# Designing a minibinder for a YdhG-like protein

The target is a YdhG-like domain-containing protein from Actinomycetota.

Target sequence: MSGWGAAPRAPTSCRRCRAPAEGEDMSMSSKDEKNLAQVLDKIAELADPDRSTMQQVHDVIMAAAPGLKPRIWYGMPAYARSASTPALLTLRKDERLNLAITEKAAFRAAGGADGGLMPAAWYFETVDAATEKRITEIVRSVVD

Starting binder: PPTLAERKEAVDFLVDYTWDRAWDIVDDPAAEPEGDRIFDEFDRRLEATRDPMEAFRAFRALVAAFVARQLARR

Predicted structure:
Amino acid sequence: MSGWGAAPRAPTSCRRCRAPAEGEDMSMSSKDEKNLAQVLDKIAELADPDRSTMQQVHDVIMAAAPGLKPRIWYGMPAYARSASTPALLTLRKDERLNLAITEKAAFRAAGGADGGLMPAAWYFETVDAATEKRITEIVRSVVD
Amino acid sequence: PPTLAERKEAVDFLVDYTWDRAWDIVDDPAAEPEGDRIFDEFDRRLEATRDPMEAFRAFRALVAAFVARQLARR
Repeated sequence: MSGWGAAPRAPTSCRRCRAPAEGEDMSMSSKDEKNLAQVLDKIAELADPDRSTMQQVHDVIMAAAPGLKPRIWYGMPAYARSASTPALLTLRKDERLNLAITEKAAFRAAGGADGGLMPAAWYFETVDAATEKRITEIVRSVVD
Repeated sequence: PPTLAERKEAVDFLVDYTWDRAWDIVDDPAAEPEGDRIFDEFDRRLEATRDPMEAFRAFRALVAAFVARQLARR
């Protein structure tokens, strides 16, 4: 099972070996379109089942917060209020899949403090309906 | 010695770090289109030169000028 190494390292040979998936011809149309294509390409580098699981998480994020702008940020899929502003959410794979919130969003993502601690990340292996619902809640509290 | 791929990856990290520090200073949505053009120029230079460090040096200079212009507009 191949995948991304530890952030921020990714195999660039995989990037050179891939054509843009959605028929993108490197036209350099809009920055948002280019950034999205790079995120989808990054997810597509993962082996199944991680590839389909991360695609599912990407889809849940975009459905919960359609105004977020995906991009590659420090070598990983990330989601921000705009193409230029710091990311609020990241996806990563080391040994396990990871959804993280950044310090720019942290105060509202927890749904509640735990003795002055705020959650910053969740590891997961699969995403069932309950997990999708939880991810939706996390994303909505990060953007609200 | 790092491969070309590893050098590009490291430069992408420097690009993101440099931009984030500049944005902490500027923090003005009206400036986003200029930021987009600076990133487009980075991509263009990287493609043209195939030299990640050269592209980054140019990017850094553009970002410094961007910050200076934004501060001067106060």

All structures and binding outcomes here are computed predictions, not measurements.

## 1. Phe13Tyr and Tyr17Leu

Weaker or stronger: the binder with Phe13Tyr and Tyr17Leu?

Result: Stronger, as predicted, so this variant becomes the template, the design that further mutations build on. Both positions lie in the binder's first helix. Tyr13 keeps the packing against target Tyr74, while Leu17 trades a backbone hydrogen bond to that residue for packing. Nonpolar cover probably suits the target's ring, though neither mutation is tested alone.

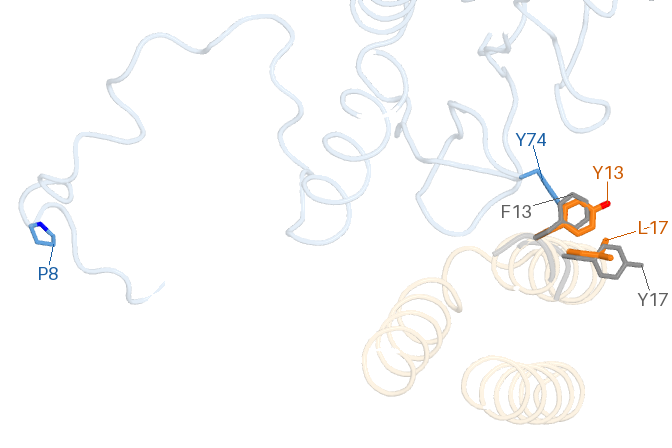
Phe13Tyr and Tyr17Leu near target Pro8 and Tyr74, with old side chains gray, new ones orange and target residues blue. Only one of the repeated predictions is pictured each time, with dashes for its possible hydrogen bonds; the text goes by what most predictions agree on, which may be fewer bonds.

## 2. Trp23Arg and Glu32Lys

Would Trp23Arg and Glu32Lys disrupt binding?

Result: Yes, predicted binding is severely disrupted, and no reliable pose emerges. In the template, Trp23 rests on target Thr85 and Pro86, and Glu32, in the second helix, hydrogen-bonds to target Ser82. Losing the broad ring could hurt, as could adding positive charge near a loop carrying target Arg81.

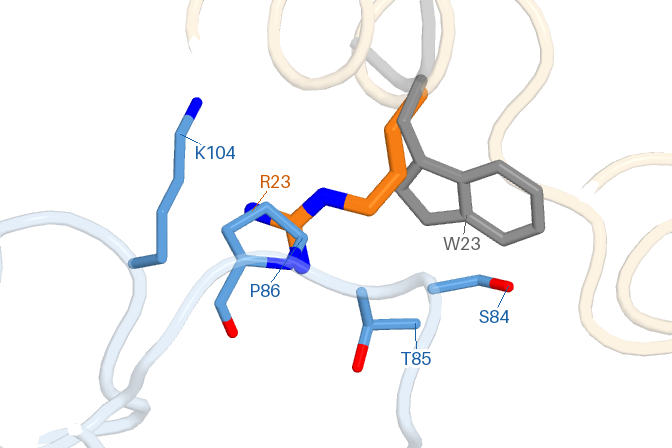
Trp23Arg laid onto the template's pose, near target Ser84, Thr85, Pro86 and Lys104.

## 3. Trp19Ser, Glu32Tyr and Asp43Phe

Do Trp19Ser, Glu32Tyr and Asp43Phe give the target a stronger partner than the template?

Result: No, a far weaker one is predicted, with no dependable placement. The template's Trp19 and Glu32 hold the target loop at Ser82 and Ser84, while its Asp43 forms salt bridges with target Lys31 and Lys34. Phenylalanine cannot make those bridges, but any of the mutations could contribute.

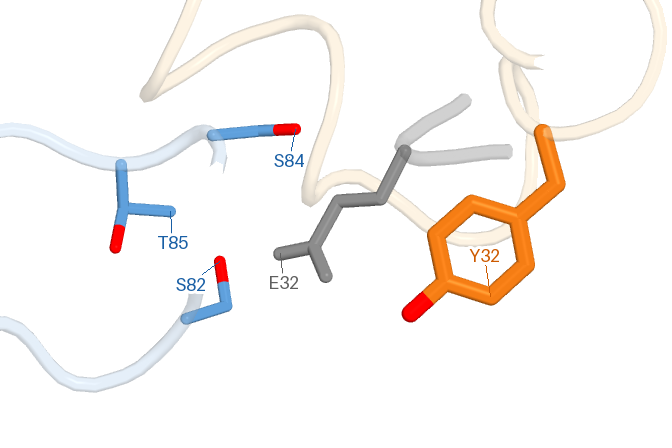
Glu32Tyr laid onto the template's pose, near target Ser82, Ser84 and Thr85.

## 4. Asp16Asn, Asp20Val and Phe39Tyr

Is binding impaired by Asp16Asn, Asp20Val and Phe39Tyr?

Result: Yes, heavily in the model, which cannot settle on a pose. The binder's Asp16 and Asp20 provide packing and hydrogen bonds at target Trp73 and Tyr74, whereas its Phe39 only grazes target Lys31. The lost acids are the likelier cause, especially as valine's side chain cannot hydrogen-bond.

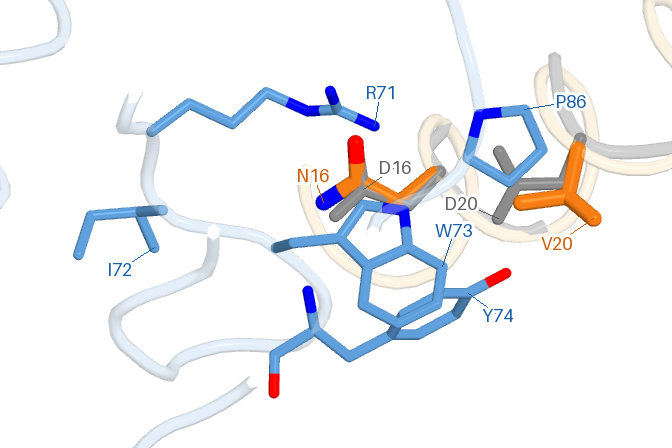
Asp20Val and Asp16Asn laid onto the template's pose, near target Arg71, Trp73 and Tyr74.

## 5. Tyr13Gln and Leu17Ser

Weaker or stronger: the binder with Tyr13Gln and Leu17Ser?

Result: Much weaker, by prediction. The old side chains both pack against target Tyr74, and their smaller, polar replacements hardly reach it. Binder Asp36 gains contact with target Lys31, but that apparently cannot make up for uncovering the ring.

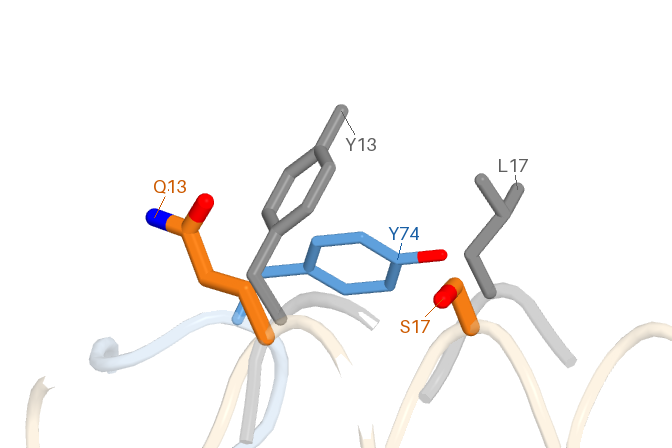
Tyr13Gln and Leu17Ser beside target Tyr74.

## 6. Tyr13Leu, Glu32His and Asp36Ser

Would Tyr13Leu, Glu32His and Asp36Ser disrupt binding?

Result: Yes, the predicted loss is large, and the pose becomes uncertain. The variant removes an aromatic partner of target Tyr74 along with the acids that hydrogen-bond to target Ser82 and Ser84. Both patches may suffer, and their effects cannot be separated.

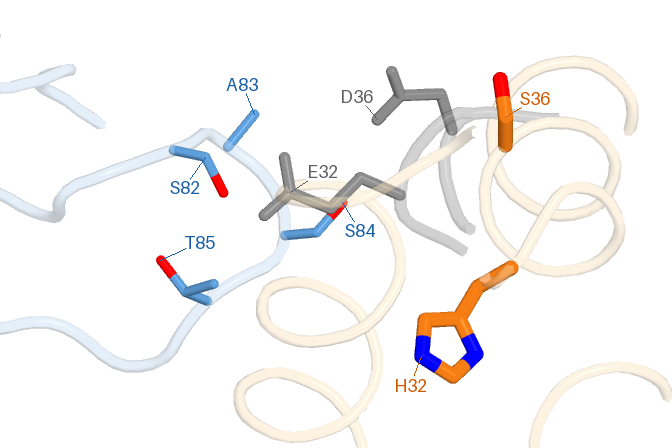
Glu32His and Asp36Ser laid onto the template's pose, near target Ser82, Ala83, Ser84 and Thr85.

## 7. Phe39Asp and Glu47Asp

Do Phe39Asp and Glu47Asp give the target a stronger partner?

Result: Yes, a stronger one is predicted, and it becomes the template. In the second helix, Phe39 only brushed target Lys31, and Glu47 had no lasting contact. Now Asp39 packs against target Ser84, and Asp47 forms salt bridges with target Arg16 and Lys34.

The pose shifts, letting binder Asp12 pair with target Arg15 and Arg16, while binder Trp19 and Glu32 lose hydrogen bonds to the target's Ser82–Ser84 stretch. Better charge pairing plausibly outweighs those losses.

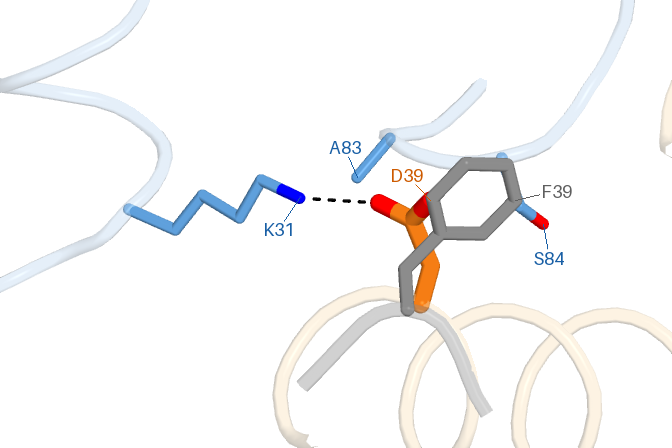
Phe39Asp, with the old binder laid onto the new pose, near target Lys31, Ala83 and Ser84.

## 8. Trp23His and Asp24Glu

Is binding impaired by Trp23His and Asp24Glu?

Result: Yes, predicted binding falls sharply. His23 still lies against target Thr85 and Pro86 but lacks tryptophan's hydrogen bond to the backbone of target Ser84. Glu24 keeps the salt bridge to target Lys104. Binder Asp47 also loses its bridge to target Arg16, so the smaller ring or longer acid may unsettle the wider interface.

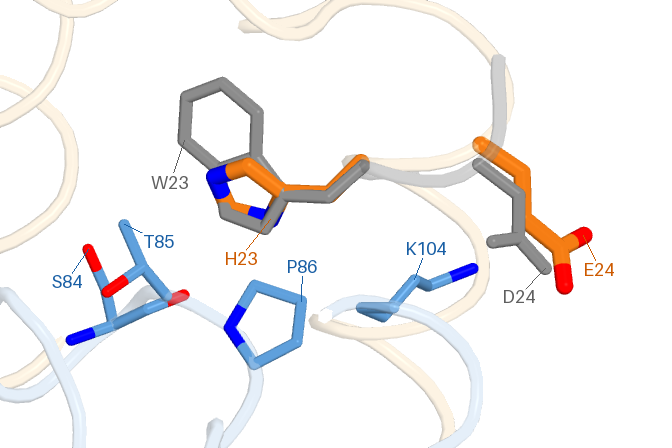
Trp23His and Asp24Glu near target Ser84, Thr85, Pro86 and Lys104.

## 9. Glu9Ala and Asp16Glu

Weaker or stronger: the binder with Glu9Ala and Asp16Glu?

Result: Weaker, in the model. Binder position 9 makes only glancing contact either way. Glu16 stays against target Trp73 and Tyr74 but loses aspartate's salt bridge to target Arg15, as does binder Asp12. Side-chain length may matter here as well as charge.

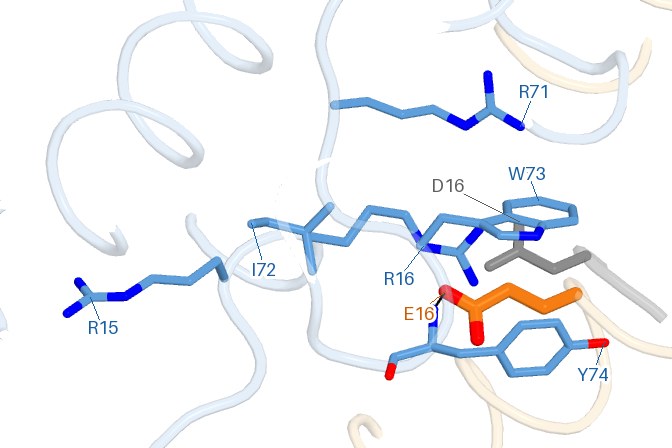
Asp16Glu near target Arg15, Arg16, Trp73 and Tyr74.

## 10. Asp43Leu and Leu46Phe

Would Asp43Leu and Leu46Phe disrupt binding?

Result: Yes, predicted binding weakens. Leu43 keeps the packing on target Lys31 but cannot form aspartate's salt bridges with target Arg16 and Lys34. Phe46 loses leucine's contact with target Arg16, and binder Asp12 also loses its arginine partners. This basic patch seems to favor an acid over added nonpolar surface.

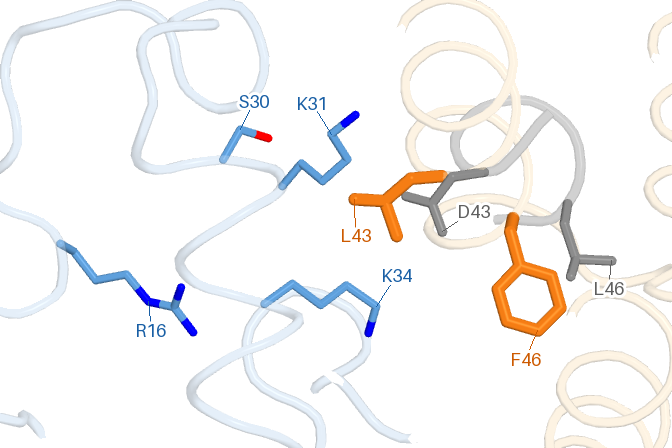
Asp43Leu and Leu46Phe near target Arg16, Lys31 and Lys34.

## 11. Asp36Gly and Leu46Met

Do Asp36Gly and Leu46Met give the target a stronger partner?

Result: No, a weaker one is expected. Met46 packs against target Arg16 as leucine did, but Gly36 gives up the hydrogen bonds to target Ser82 and Ser84. That loss is the likelier cause, and a new salt bridge from binder Asp40 to target Lys31 does not offset it.

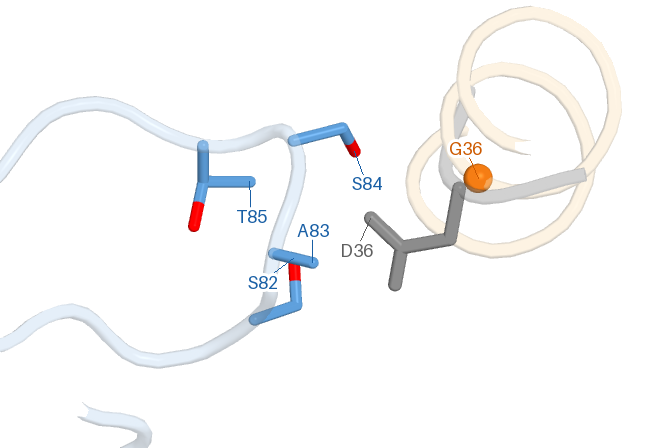
Asp36Gly near target Ser82, Ala83, Ser84 and Thr85.

## 12. Asp20Val and Trp23Met

Is binding impaired by Asp20Val and Trp23Met?

Result: Yes, greatly by prediction, with no trustworthy pose. The template's Asp20 hydrogen-bonds to target Tyr74, and its Trp23 bonds to the backbone of target Ser84 while covering Thr85 and Pro86. Neither new side chain can supply those bonds, which suggests that hydrophobicity alone is not enough.

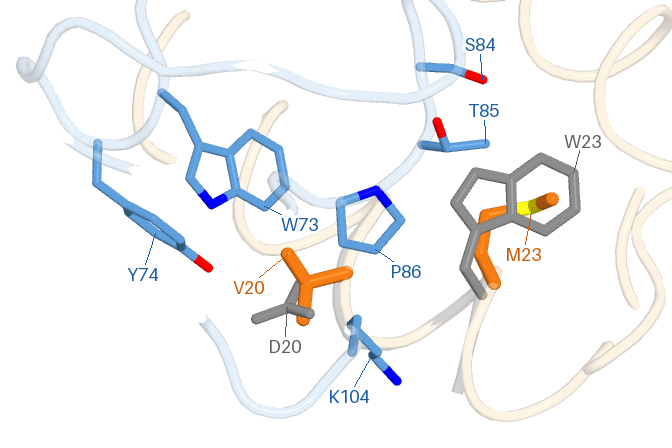
Trp23Met and Asp20Val laid onto the template's pose, near target Trp73, Tyr74, Ser84 and Pro86.

## 13. Gly35Leu

Weaker or stronger: the binder with Gly35Leu?

Result: Far weaker, as computed. Gly35, in the second helix, lightly touches target Ser84, whereas leucine finds no stable contact. Salt bridges from binder Asp12 and Asp47 to target Arg15 and Arg16, respectively, disappear. The added bulk may disturb how the binder sits.

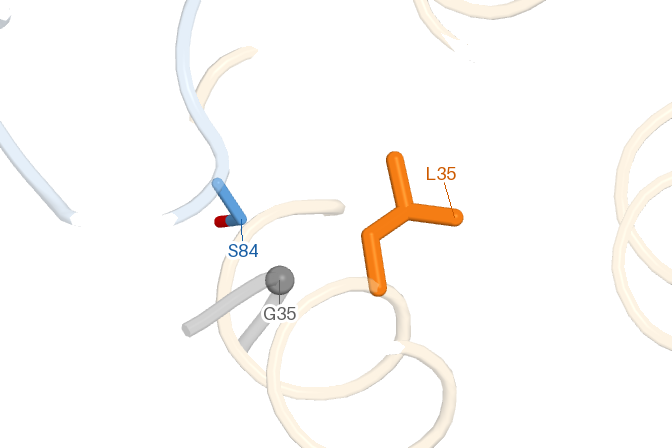
Gly35Leu beside target Ser84.

## 14. Trp19Leu

Would Trp19Leu disrupt binding?

Result: No, it enhances predicted binding, and this variant becomes the template. Both side chains pack against target Ser84 from the first helix, so the contacts do not explain the gain. Leucine may simply fit more comfortably while still offering nonpolar surface.

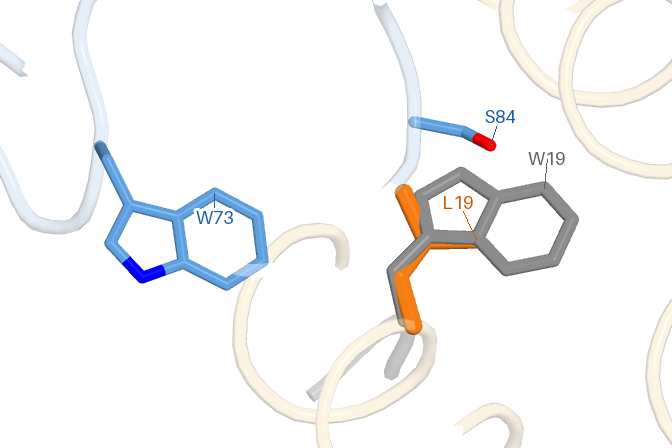
Trp19Leu near target Trp73 and Ser84.

## 15. Lys8Asp and Asp24Trp

Do Lys8Asp and Asp24Trp give the target a stronger partner?

Result: No, the model predicts a weaker one. Lys8 packed against target Arg16, and Asp24 formed a salt bridge with target Lys104; neither replacement holds a contact. Binder Asp27 takes over the lysine, but binder Asp12 and Asp43 lose bonds to target Arg16. Even beside an arginine, an added acid apparently needs the right reach.

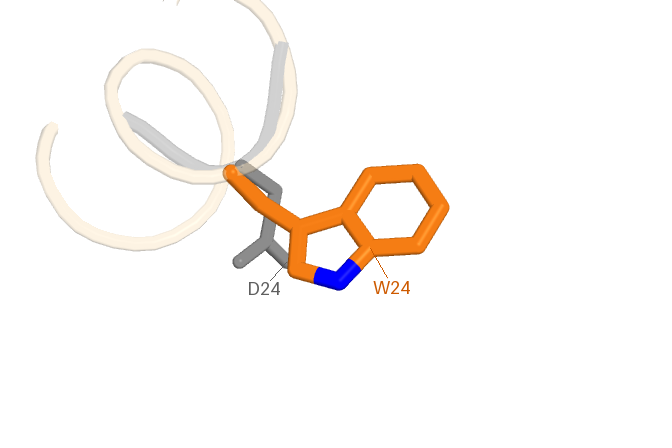
Asp24Trp, with the old binder laid onto the new pose and no target residue close enough to draw.

## 16. Asp24Glu, Glu32Asn and Gly35Thr

Is binding impaired by Asp24Glu, Glu32Asn and Gly35Thr?

Result: Yes, it is predicted to be impaired. Asn32 hydrogen-bonds to target Ser82 and Ser84, and Thr35 to Ser84. However, position 32 loses its salt bridge to target Arg81, Glu24 only skims target Lys104, and binder Asp12 loses its arginine bridges. The new hydrogen bonds seem a poor trade for these charge pairs.

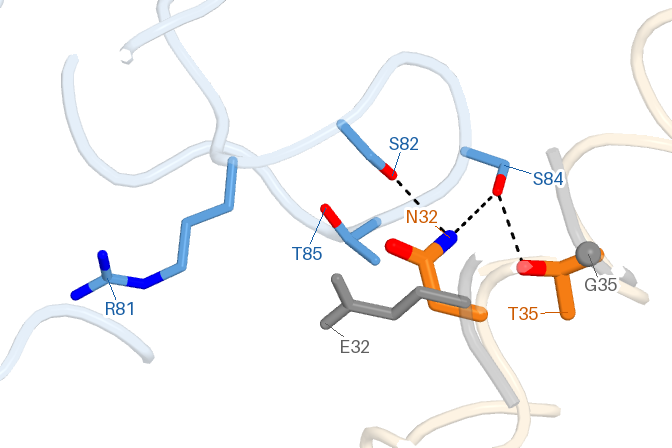
Glu32Asn and Gly35Thr near target Arg81, Ser82, Ser84 and Thr85.

## 17. Asp16Gly and Asp36Ile

Weaker or stronger: the binder with Asp16Gly and Asp36Ile?

Result: Much weaker by prediction, and no convincing pose remains. The template's Asp16 engages target Trp73 and Tyr74, while its Asp36 hydrogen-bonds to target Ser82 and Ser84. The variant probably loses an anchor on each helix, and glycine may also loosen the first.

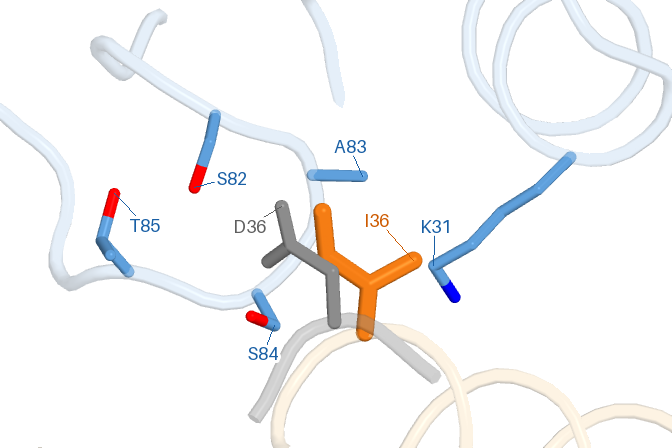
Asp36Ile near target Lys31, Ser82, Ala83, Ser84 and Thr85.

## 18. Gly35Ala

Would Gly35Ala disrupt binding?

Result: Yes, computed binding is weaker. Alanine grazes target Ser84 as glycine does, yet binder Asp40 loses its packing on target Lys31, and binder Asp43 its backbone hydrogen bond to target Arg16. Together with the leucine and threonine variants, this suggests that even a methyl group is too much here.

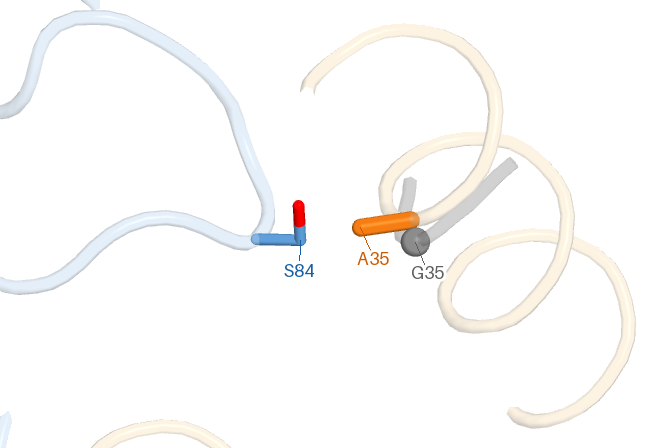
Gly35Ala beside target Ser84.

## 19. Leu17Met, Asp20Glu and Asp40Ser

Do Leu17Met, Asp20Glu and Asp40Ser give the target a stronger partner?

Result: Yes, a stronger one is predicted, and it becomes the template. Met17 keeps the packing on target Tyr74 and adds a backbone hydrogen bond. Glu20 retains its hydrogen bond to Tyr74 and now packs against that ring as well as target Trp73. Ser40 touches target Lys31 as aspartate did, and binder Glu32 and Asp36 gain contacts with target Ser82 and Ala83, respectively. Longer reach around Tyr74 may explain the gain, but no mutation is isolated.

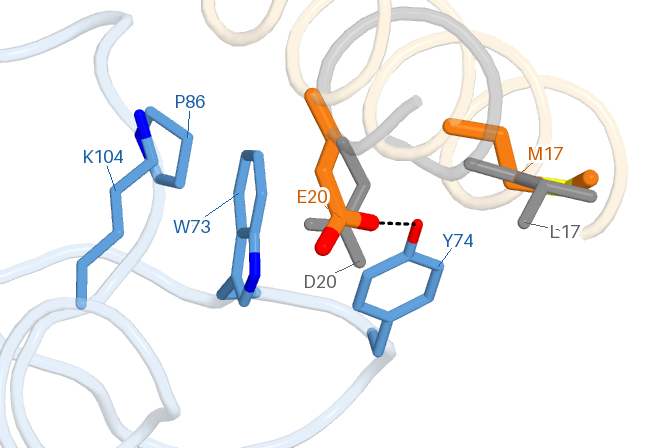
Asp20Glu and Leu17Met near target Trp73, Tyr74, Pro86 and Lys104.

## What the predictions favor

Variant 19 is the best design, with a confidently modeled interface and far stronger predicted binding than the start. It carries Phe13Tyr, Tyr17Met, Trp19Leu, Asp20Glu, Phe39Asp, Asp40Ser and Glu47Asp.

Final binder: PPTLAERKEAVDYLVDMTLERAWDIVDDPAAEPEGDRIDSEFDRRLDATRDPMEAFRAFRALVAAFVARQLARR

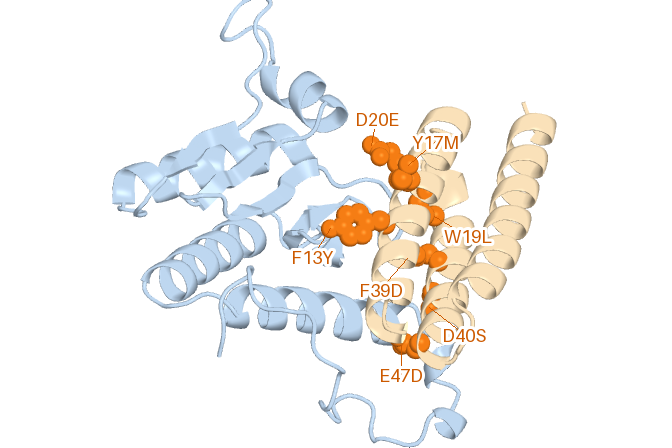
The final complex, with the target pale blue, the binder pale orange and side chains that differ from the start as orange spheres.

Around target Trp73 and Tyr74, the predictions favor an aromatic residue at binder position 13, methionine or leucine at 17, aspartate at 16 and an acid at 20. Along the target loop from Arg81 to Pro86, they favor binder Leu19, Trp23, Glu32 and Asp36, with glycine leaving room at 35. The target's basic residues call for well-placed acids: binder Asp24 for Lys104, Asp39 for Arg71, Asp43 for Lys31 and Lys34, and Asp47 for Arg16 and Lys34.

The predictions disfavor small polar residues at binder positions 13 and 17, replacing Trp23, making the anchoring acids neutral or positive, and adding a side chain at 35. Only the preferences at 19 and 35 rest on single mutations; the others are inferred from combined changes.